The target is a periplasmic binding protein from Porphyromonas sp. CAG:1061.

Target sequence: MFAEILDQREKGIAGFQQIVHNYQEALAIAANVPEEERPRVMLNTPFNDVWVLPAKQSVTASLIRDAGAIPETGEKEAGDVSHIGMEEALEKLSKADYWIGLGMATSYKELPEVLRTHAKEIRPIQLDHLYNNNAIISEAGGTAYYQEGIVRPDLILKDLIEIFHPELQEHTLYFYRHIAVE

Starting minibinder: SEEIKYNYQMFVIIQIAKNFPDDMSDDEFEKKAYEILDKFEDLSDEIKKEIVDELLEAYRKEKNQ

Here is the predicted structure of the unmutated complex.
């Protein structure tokens, strides 16, 4: 319920400067990850057979880079997302190490069937590296990521560092959950 | 709309954390926030003002604590 989310927020409510300092601290954790150890991260799922990829200077891309990883982005430097088709998206998935931003999926079977039939060609599925930002869902169907997360980029960054480089910190995932491949 | 505003607010917070000093005046903070947002062609001046005003309010409250 909303009250349970509020309890966590009361303990985690931080002022603006505290959020900035926390982000800088987390950024320093991943700052020295060598280029060759930075995993490739594919994003999103299709809507009407079209995939949306963020701009290079987007929030999502910035968070992934700051977490010591390489986001799959569109060609645009800033502004709106790019749209790619299923074939290009599957090619990117064949080379990715992680796949995040899985929409409303809370389990592997909730991914689009067409993608699950390509499981052998989707590297993050073969690696069991699927995560979604819906670890906390209210009874109304909202996620803490899009509510509390809008003021907590520091916590998002710590989640992503834990996902991509679990050896660098001791952090319990807050916004993200693992979607186990079955 | 609200999701769009959230994304840009978070982006400004991240850019400030990475690139600017902790001790900016309110005017410096406001100027830097607009400079960050001016890179985006899809933001109206009205939406930029809403974003900056909310961030500046949060920034000011920290200085009184």
């Amino acid at each position: 319920m909303f009250a349970e989310i509020l309890d966590q927020r009361e303990k985690g409510i931080a002022g603006f400067q505290q959020i900035v300092h926390n982000y800088q601290e987390a950024l320093a954790i991943a700052a020295n990850v060598p280029e060759e150890e930075r995993p490739r991260v594919m994003l999103n799922t299709p809507f009407n057979d079209v995939w949306v990829l963020p701009a290079k200077q987007s929030v999502t891309a910035s968070l992934i880079r700051d977490a010591g990883a390489i986001p799959e982005t569109g060609e645009k430097e800033a502004g709106d997302v790019s749209h790619i088709g299923m074939e290009e998206a599957l090619e990117k998935l064949s080379k990715a190490d992680y796949w995040i931003g899985l929409g409303m999926a809370t389990s592997y079977k909730e991914l689009p069937e067409v993608l699950r039939t390509h499981a052998k060609e989707i590297r993050p599925i073969q690696l069991d590296h699927l995560y979604n930002n819906n670890a906390i869902i209210s009874e109304a169907g909202g996620t803490a990521y899009y509510q509390e997360g809008i003021v907590r980029p520091d916590l998002i960054l710590k989640d992503l560092i834990e996902i991509f480089h679990p050896e660098l910190q001791e952090h319990t995932l807050y916004f993200y959950r693992h979607i186990a491949v079955e | 709309s609200e999701e769009i505003k959230y994304n840009y607010q978070m982006f400004v917070i991240i850019q400030i954390a990475k690139n600017f000093p902790d001790d900016m005046s309110d005017d410096e903070f406001e100027k830097k926030a607009y400079e960050i947002l001016d890179k985006f062609e899809d933001l109206s001046d009205e939406i930029k003002k809403e974003i900056v005003d909310e961030l500046l309010e949060a920034y000011r409250k920290e200085k009184n604590q």

Every structure and binding outcome here is a prediction from a modelled interface, not a measurement.

## Candidate 1

Problem: How does the binder fare with leucine in place of Glu62, in helix 3?

Solution: It is less likely to bind, by the model. Glutamate hydrogen-bonds to the backbone of target Phe16 and Gln17. Leucine's side chain cannot, and its new contacts with target Ile19 and Val151 apparently do not compensate.

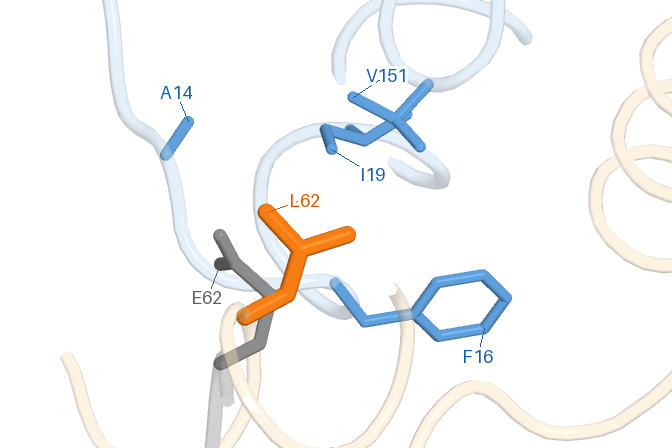
Leucine (orange) in place of Glu62 (gray), with target Phe16, Ile19 and Val151 in blue. Dashes in these pictures mark polar contacts in a single prediction; the description keeps to bonds found in a majority of the models.

## Candidate 2

Problem: What about methionine in place of Tyr6, asparagine in place of Lys18 and lysine in place of Glu62?

Solution: The set is predicted to be very damaging. No reliable pose emerges, so blame cannot be assigned, though the mutations remove the side chains bonding to target Asp66 and the Phe16–Gln17 backbone.

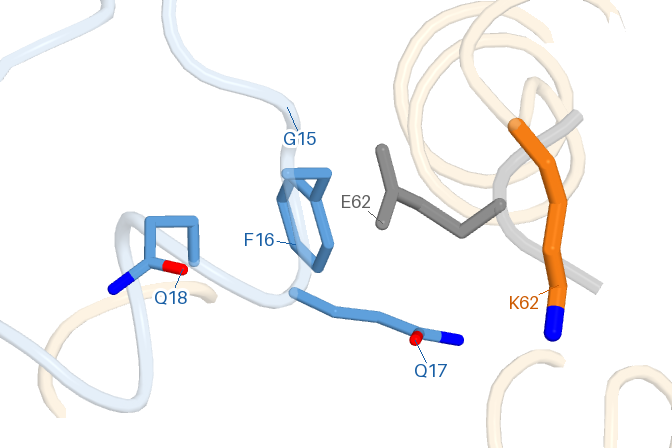
Lysine in place of Glu62, with target Gly15 through Gln18.

## Candidate 3

Problem: What does histidine in place of Tyr6 do in helix 1?

Solution: The modelled interaction gets stronger, and this becomes the parent sequence. Tyrosine rests on target Ile150, whereas the smaller ring meets target Tyr146 and Val151, perhaps fitting more snugly. Binder Ile13 also reaches target Pro153.

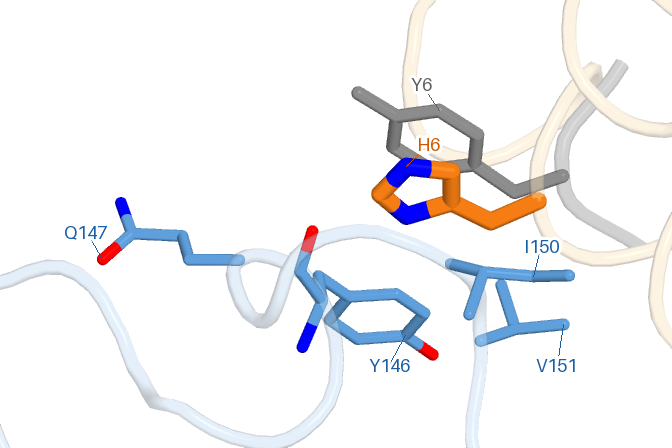
Histidine in place of Tyr6, with target Tyr146, Ile150 and Val151.

## Candidate 4

Problem: How does helix 1 take tyrosine in place of Ile13?

Solution: The mutation is computed to be highly unfavorable. Isoleucine sits against target Phe16 and Pro153, where a bulky phenol may not fit, but there is no dependable pose to check.

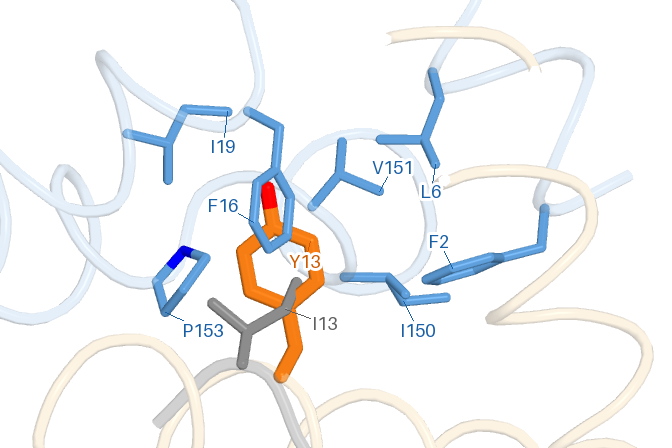
Tyrosine in place of Ile13, with target Phe16, Ile19 and Pro153.

## Candidate 5

Problem: What follows from valine in place of Met10, threonine in place of Phe11 and tryptophan in place of Tyr59?

Solution: Together they are predicted to destabilize the complex greatly. In helix 1, position 10 trades target Val151 and Ile156 for Ile150, and position 11 now only grazes target Val59. In helix 3, tryptophan keeps target Phe16 and adds Gln17. The shorter side chains may underfill a hydrophobic surface, though no mutation is isolated.

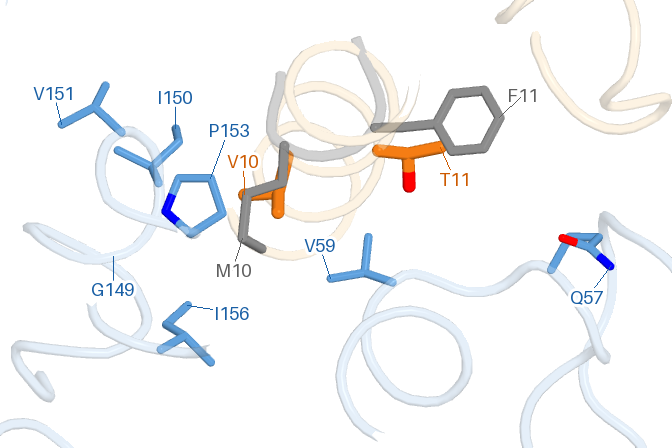
Valine and threonine in place of Met10 and Phe11, with target Val59, Pro153 and Ile156.

## Candidate 6

Problem: What is the effect of histidine in place of Phe40, in a binder loop?

Solution: It is predicted to be advantageous and is carried forward. Phenylalanine has no lasting partner, while histidine brushes target Gln57, Ala78 and Gly79. A polar ring may suit these loops better. Binder Lys18 also gains target Leu27.

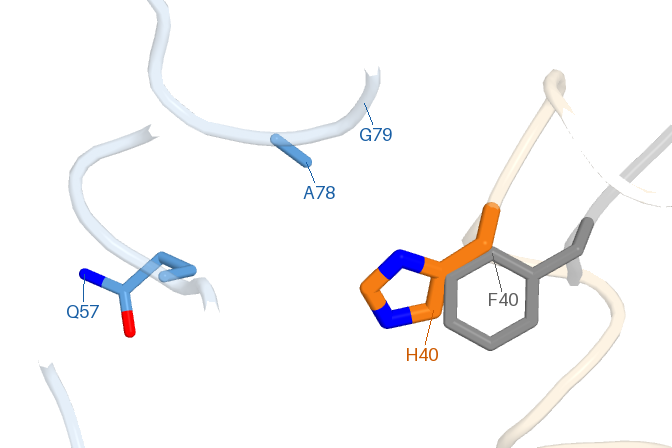
Histidine in place of Phe40, with target Gln57, Ala78 and Gly79.

## Candidate 7

Problem: How does tyrosine in place of Glu62 compare with the parent sequence?

Solution: The modelled interaction gets much weaker. Tyrosine lies against target Ala14, the hydrogen bonds to target Phe16 and Gln17 vanish, and the binder shifts, losing contacts with target Val151. As with leucine, packing seems a poor substitute for those bonds.

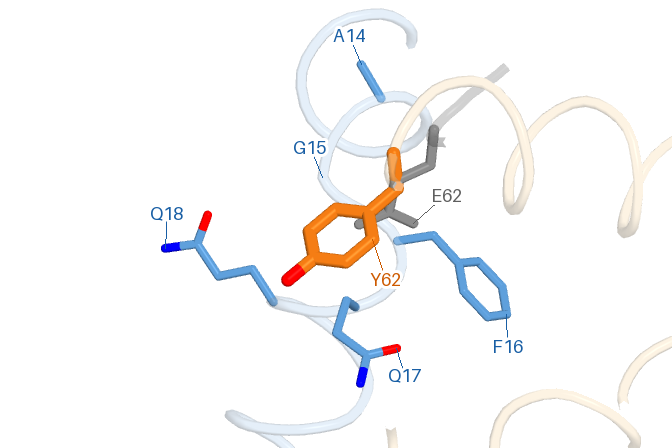
Tyrosine in place of Glu62, with target Ala14, Phe16 and Gln17.

## Candidate 8

Problem: What happens with methionine in place of Phe11, phenylalanine in place of Asp22 and leucine in place of His40?

Solution: By the model, binding is far less likely. Methionine retains target Val59, and the binder's loop residue Phe22 engages target Gln17 and Val20. However, leucine drops histidine's light contacts, and helix 1 slips from target Val151. The individual effects cannot be separated.

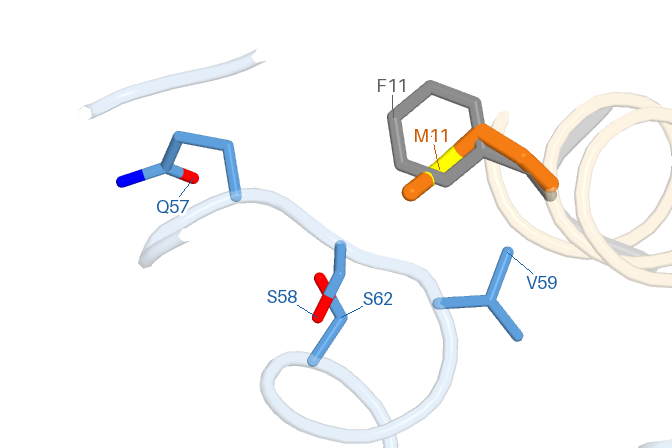
Methionine in place of Phe11, with target Gln57, Ser58 and Val59.

## Candidate 9

Problem: What comes of arginine in place of Ile13, valine in place of Ile16 and threonine in place of Asp22?

Solution: The trio is computed to be strongly unfavorable. Arginine keeps target Phe16 but exchanges Pro153 for Val151, which binder His6, Gln9 and Met10 all lose. Valine's closer contact with target Phe16 and threonine's backbone hydrogen bond to target Gln17 evidently fall short.

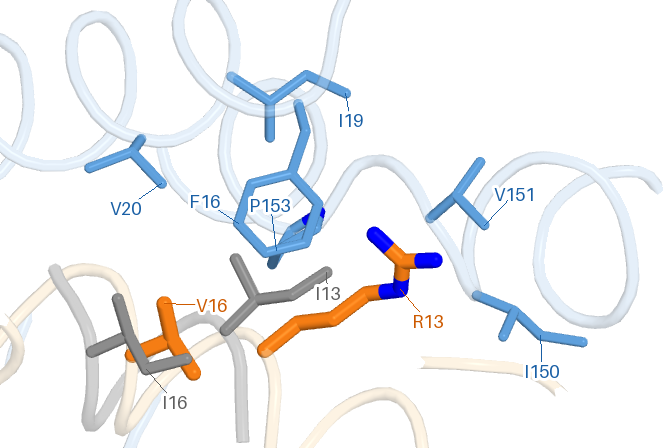
Arginine and valine in place of Ile13 and Ile16, with target Phe16, Val151 and Pro153.

## Candidate 10

Problem: What does arginine in place of Ile13 do alone?

Solution: It is predicted to be severely damaging. Position 13 loses target Pro153, and the binder moves, parting its Gln9 and Met10 from target Val151. Together with the tyrosine result, this suggests a site for a compact, nonpolar side chain.

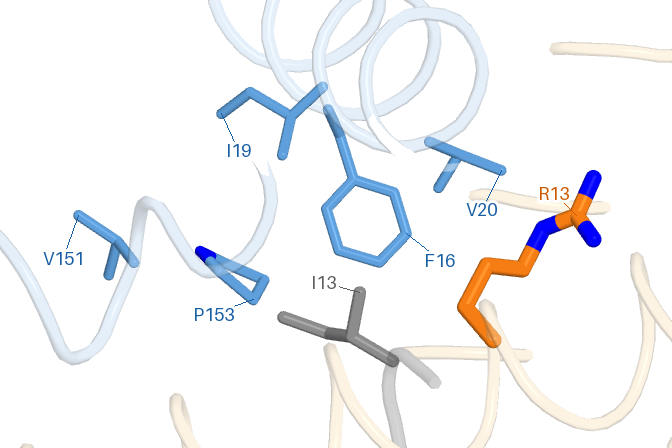
Arginine in place of Ile13, with target Phe16, Val151 and Pro153.

## Candidate 11

Problem: How does glutamine in place of Asn7 fare in helix 1?

Solution: The modelled interaction weakens. Asparagine sits against target Val59, which the longer amide only skims. The helix also loses target Val151 while gaining Ile150 and Ser58, so the extra length may nudge it out of position.

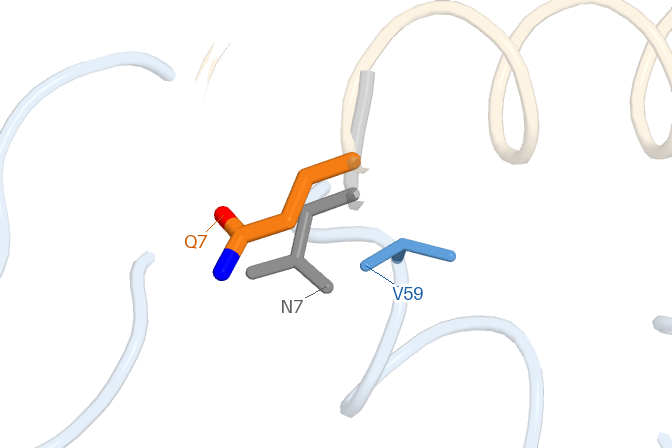
Glutamine in place of Asn7, with target Val59.

## Candidate 12

Problem: What about lysine in place of Gln9, in the same helix?

Solution: This mutation is predicted to stabilize the complex and joins the parent sequence. Both side chains touch target Val151, so direct contacts do not explain the gain. Elsewhere, binder His6 hydrogen-bonds to the backbone of target Tyr145 and binder Phe11 reaches target Ser58, while binder Met10 loses target Val151.

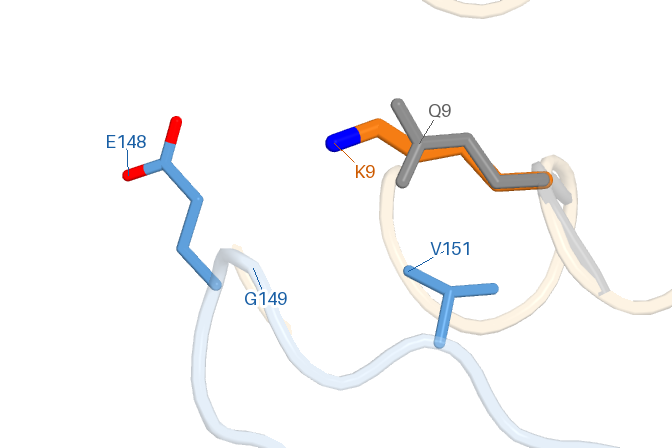
Lysine in place of Gln9, with target Glu148, Gly149 and Val151.

## Candidate 13

Problem: What results from proline in place of Lys39, histidine in place of Asp42 and serine in place of Glu62?

Solution: The combination is computed to be favorable, and all three are kept. Proline, like lysine, hardly reaches target Ala78 from helix 2. In the following loop, histidine removes a negative charge beside target Asp80 and rests against it, plausibly easing repulsion. Serine preserves the hydrogen bond to target Gln17's backbone. No single mutation can be credited.

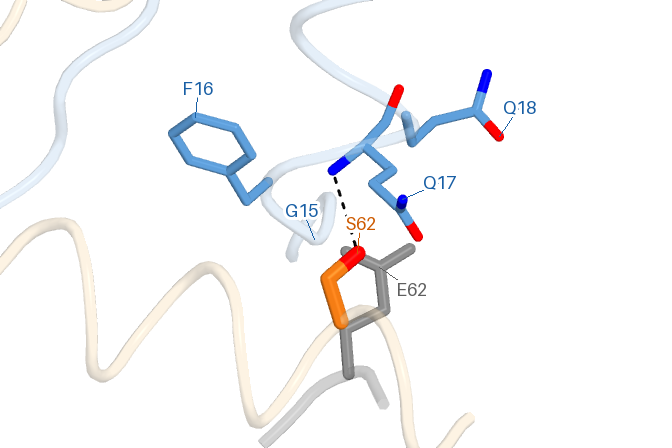
Serine in place of Glu62, with target Phe16 and Gln17.

## Candidate 14

Problem: How does helix 1 respond to tyrosine in place of Ala17?

Solution: The candidate is much less likely to bind, by the model. Alanine nestles against target Val20 and Tyr23. Tyrosine keeps the backbone hydrogen bond to target Gln24 but swaps Tyr23 for Phe16. Its bulk probably drives the accompanying shift, which separates binder His6 from target Tyr145 and Tyr146.

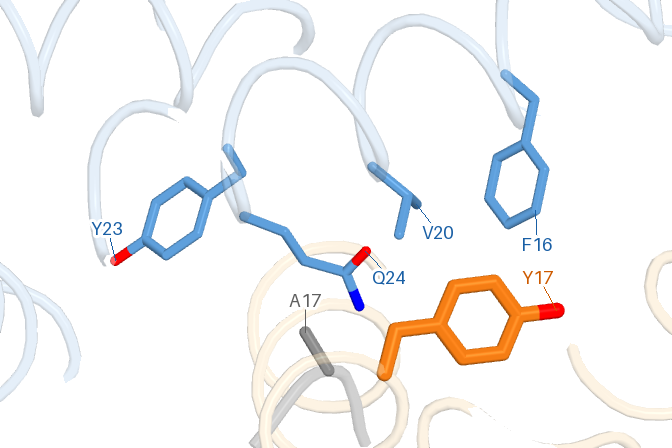
Tyrosine in place of Ala17, with target Phe16, Val20, Tyr23 and Gln24.

## Candidate 15

Problem: What happens with tyrosine in place of Phe11, isoleucine in place of Pro39 and aspartate in place of Glu41?

Solution: The modelled interaction gets stronger, and the set is retained. Tyrosine keeps phenylalanine's contacts with target Gln57, Ser58 and Val59. Isoleucine settles against target Gln57 and Ala78, while aspartate just brushes target Gly79, where glutamate has no stable contact. Binder His40 gains a hydrogen bond to target Gln57's backbone. Fuller coverage of these loops may explain the joint gain.

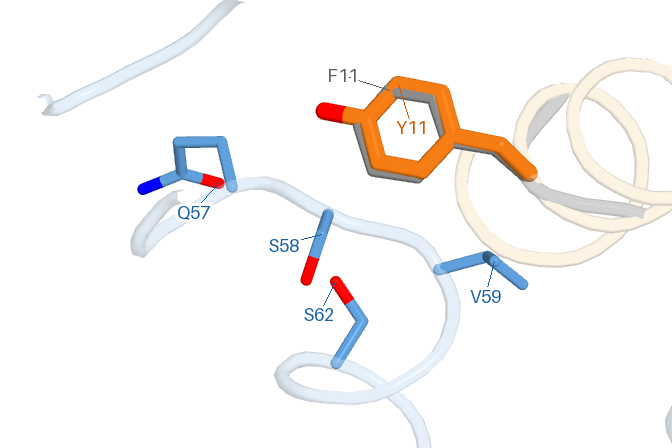
Tyrosine in place of Phe11, with target Gln57, Ser58 and Val59.

## What the predictions favor

Candidate 15 is the best overall, with a confidently modelled interface, and is predicted to be far more likely to bind than the starting design.

Final sequence: SEEIKHNYKMYVIIQIAKNFPDDMSDDEFEKKAYEILDIHDHLSDEIKKEIVDELLEAYRKSKNQ

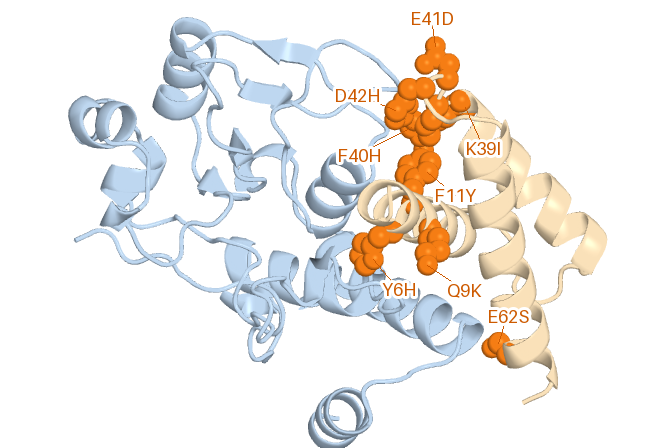
The final complex, with the target pale blue, the binder pale orange and side chains that differ from the start as orange spheres.

The predictions favor a nonpolar face on binder helix 1, with Met10, Ile13, Ile14 and a small Ala17 covering target Phe16, Val20, Tyr23, Val59 and Pro153. Around it they favor histidine at 6, asparagine at 7 and lysine at 9. An aromatic residue at 11 and the salt bridge from binder Lys18 to target Asp66 persist, though neither is tested alone.

Binder position 62 appears to need a side chain that hydrogen-bonds to the target backbone at Gln17, as glutamate and serine do. Histidine at 40 suits the target's loops, with weaker evidence, from combined mutations, for isoleucine at 39 and for removing the negative charge at 42.

The predictions argue against bulky or charged residues at binder position 13, a large ring at 17, a longer amide at 7, and trading the hydrogen bonds at 62 for hydrophobic contact.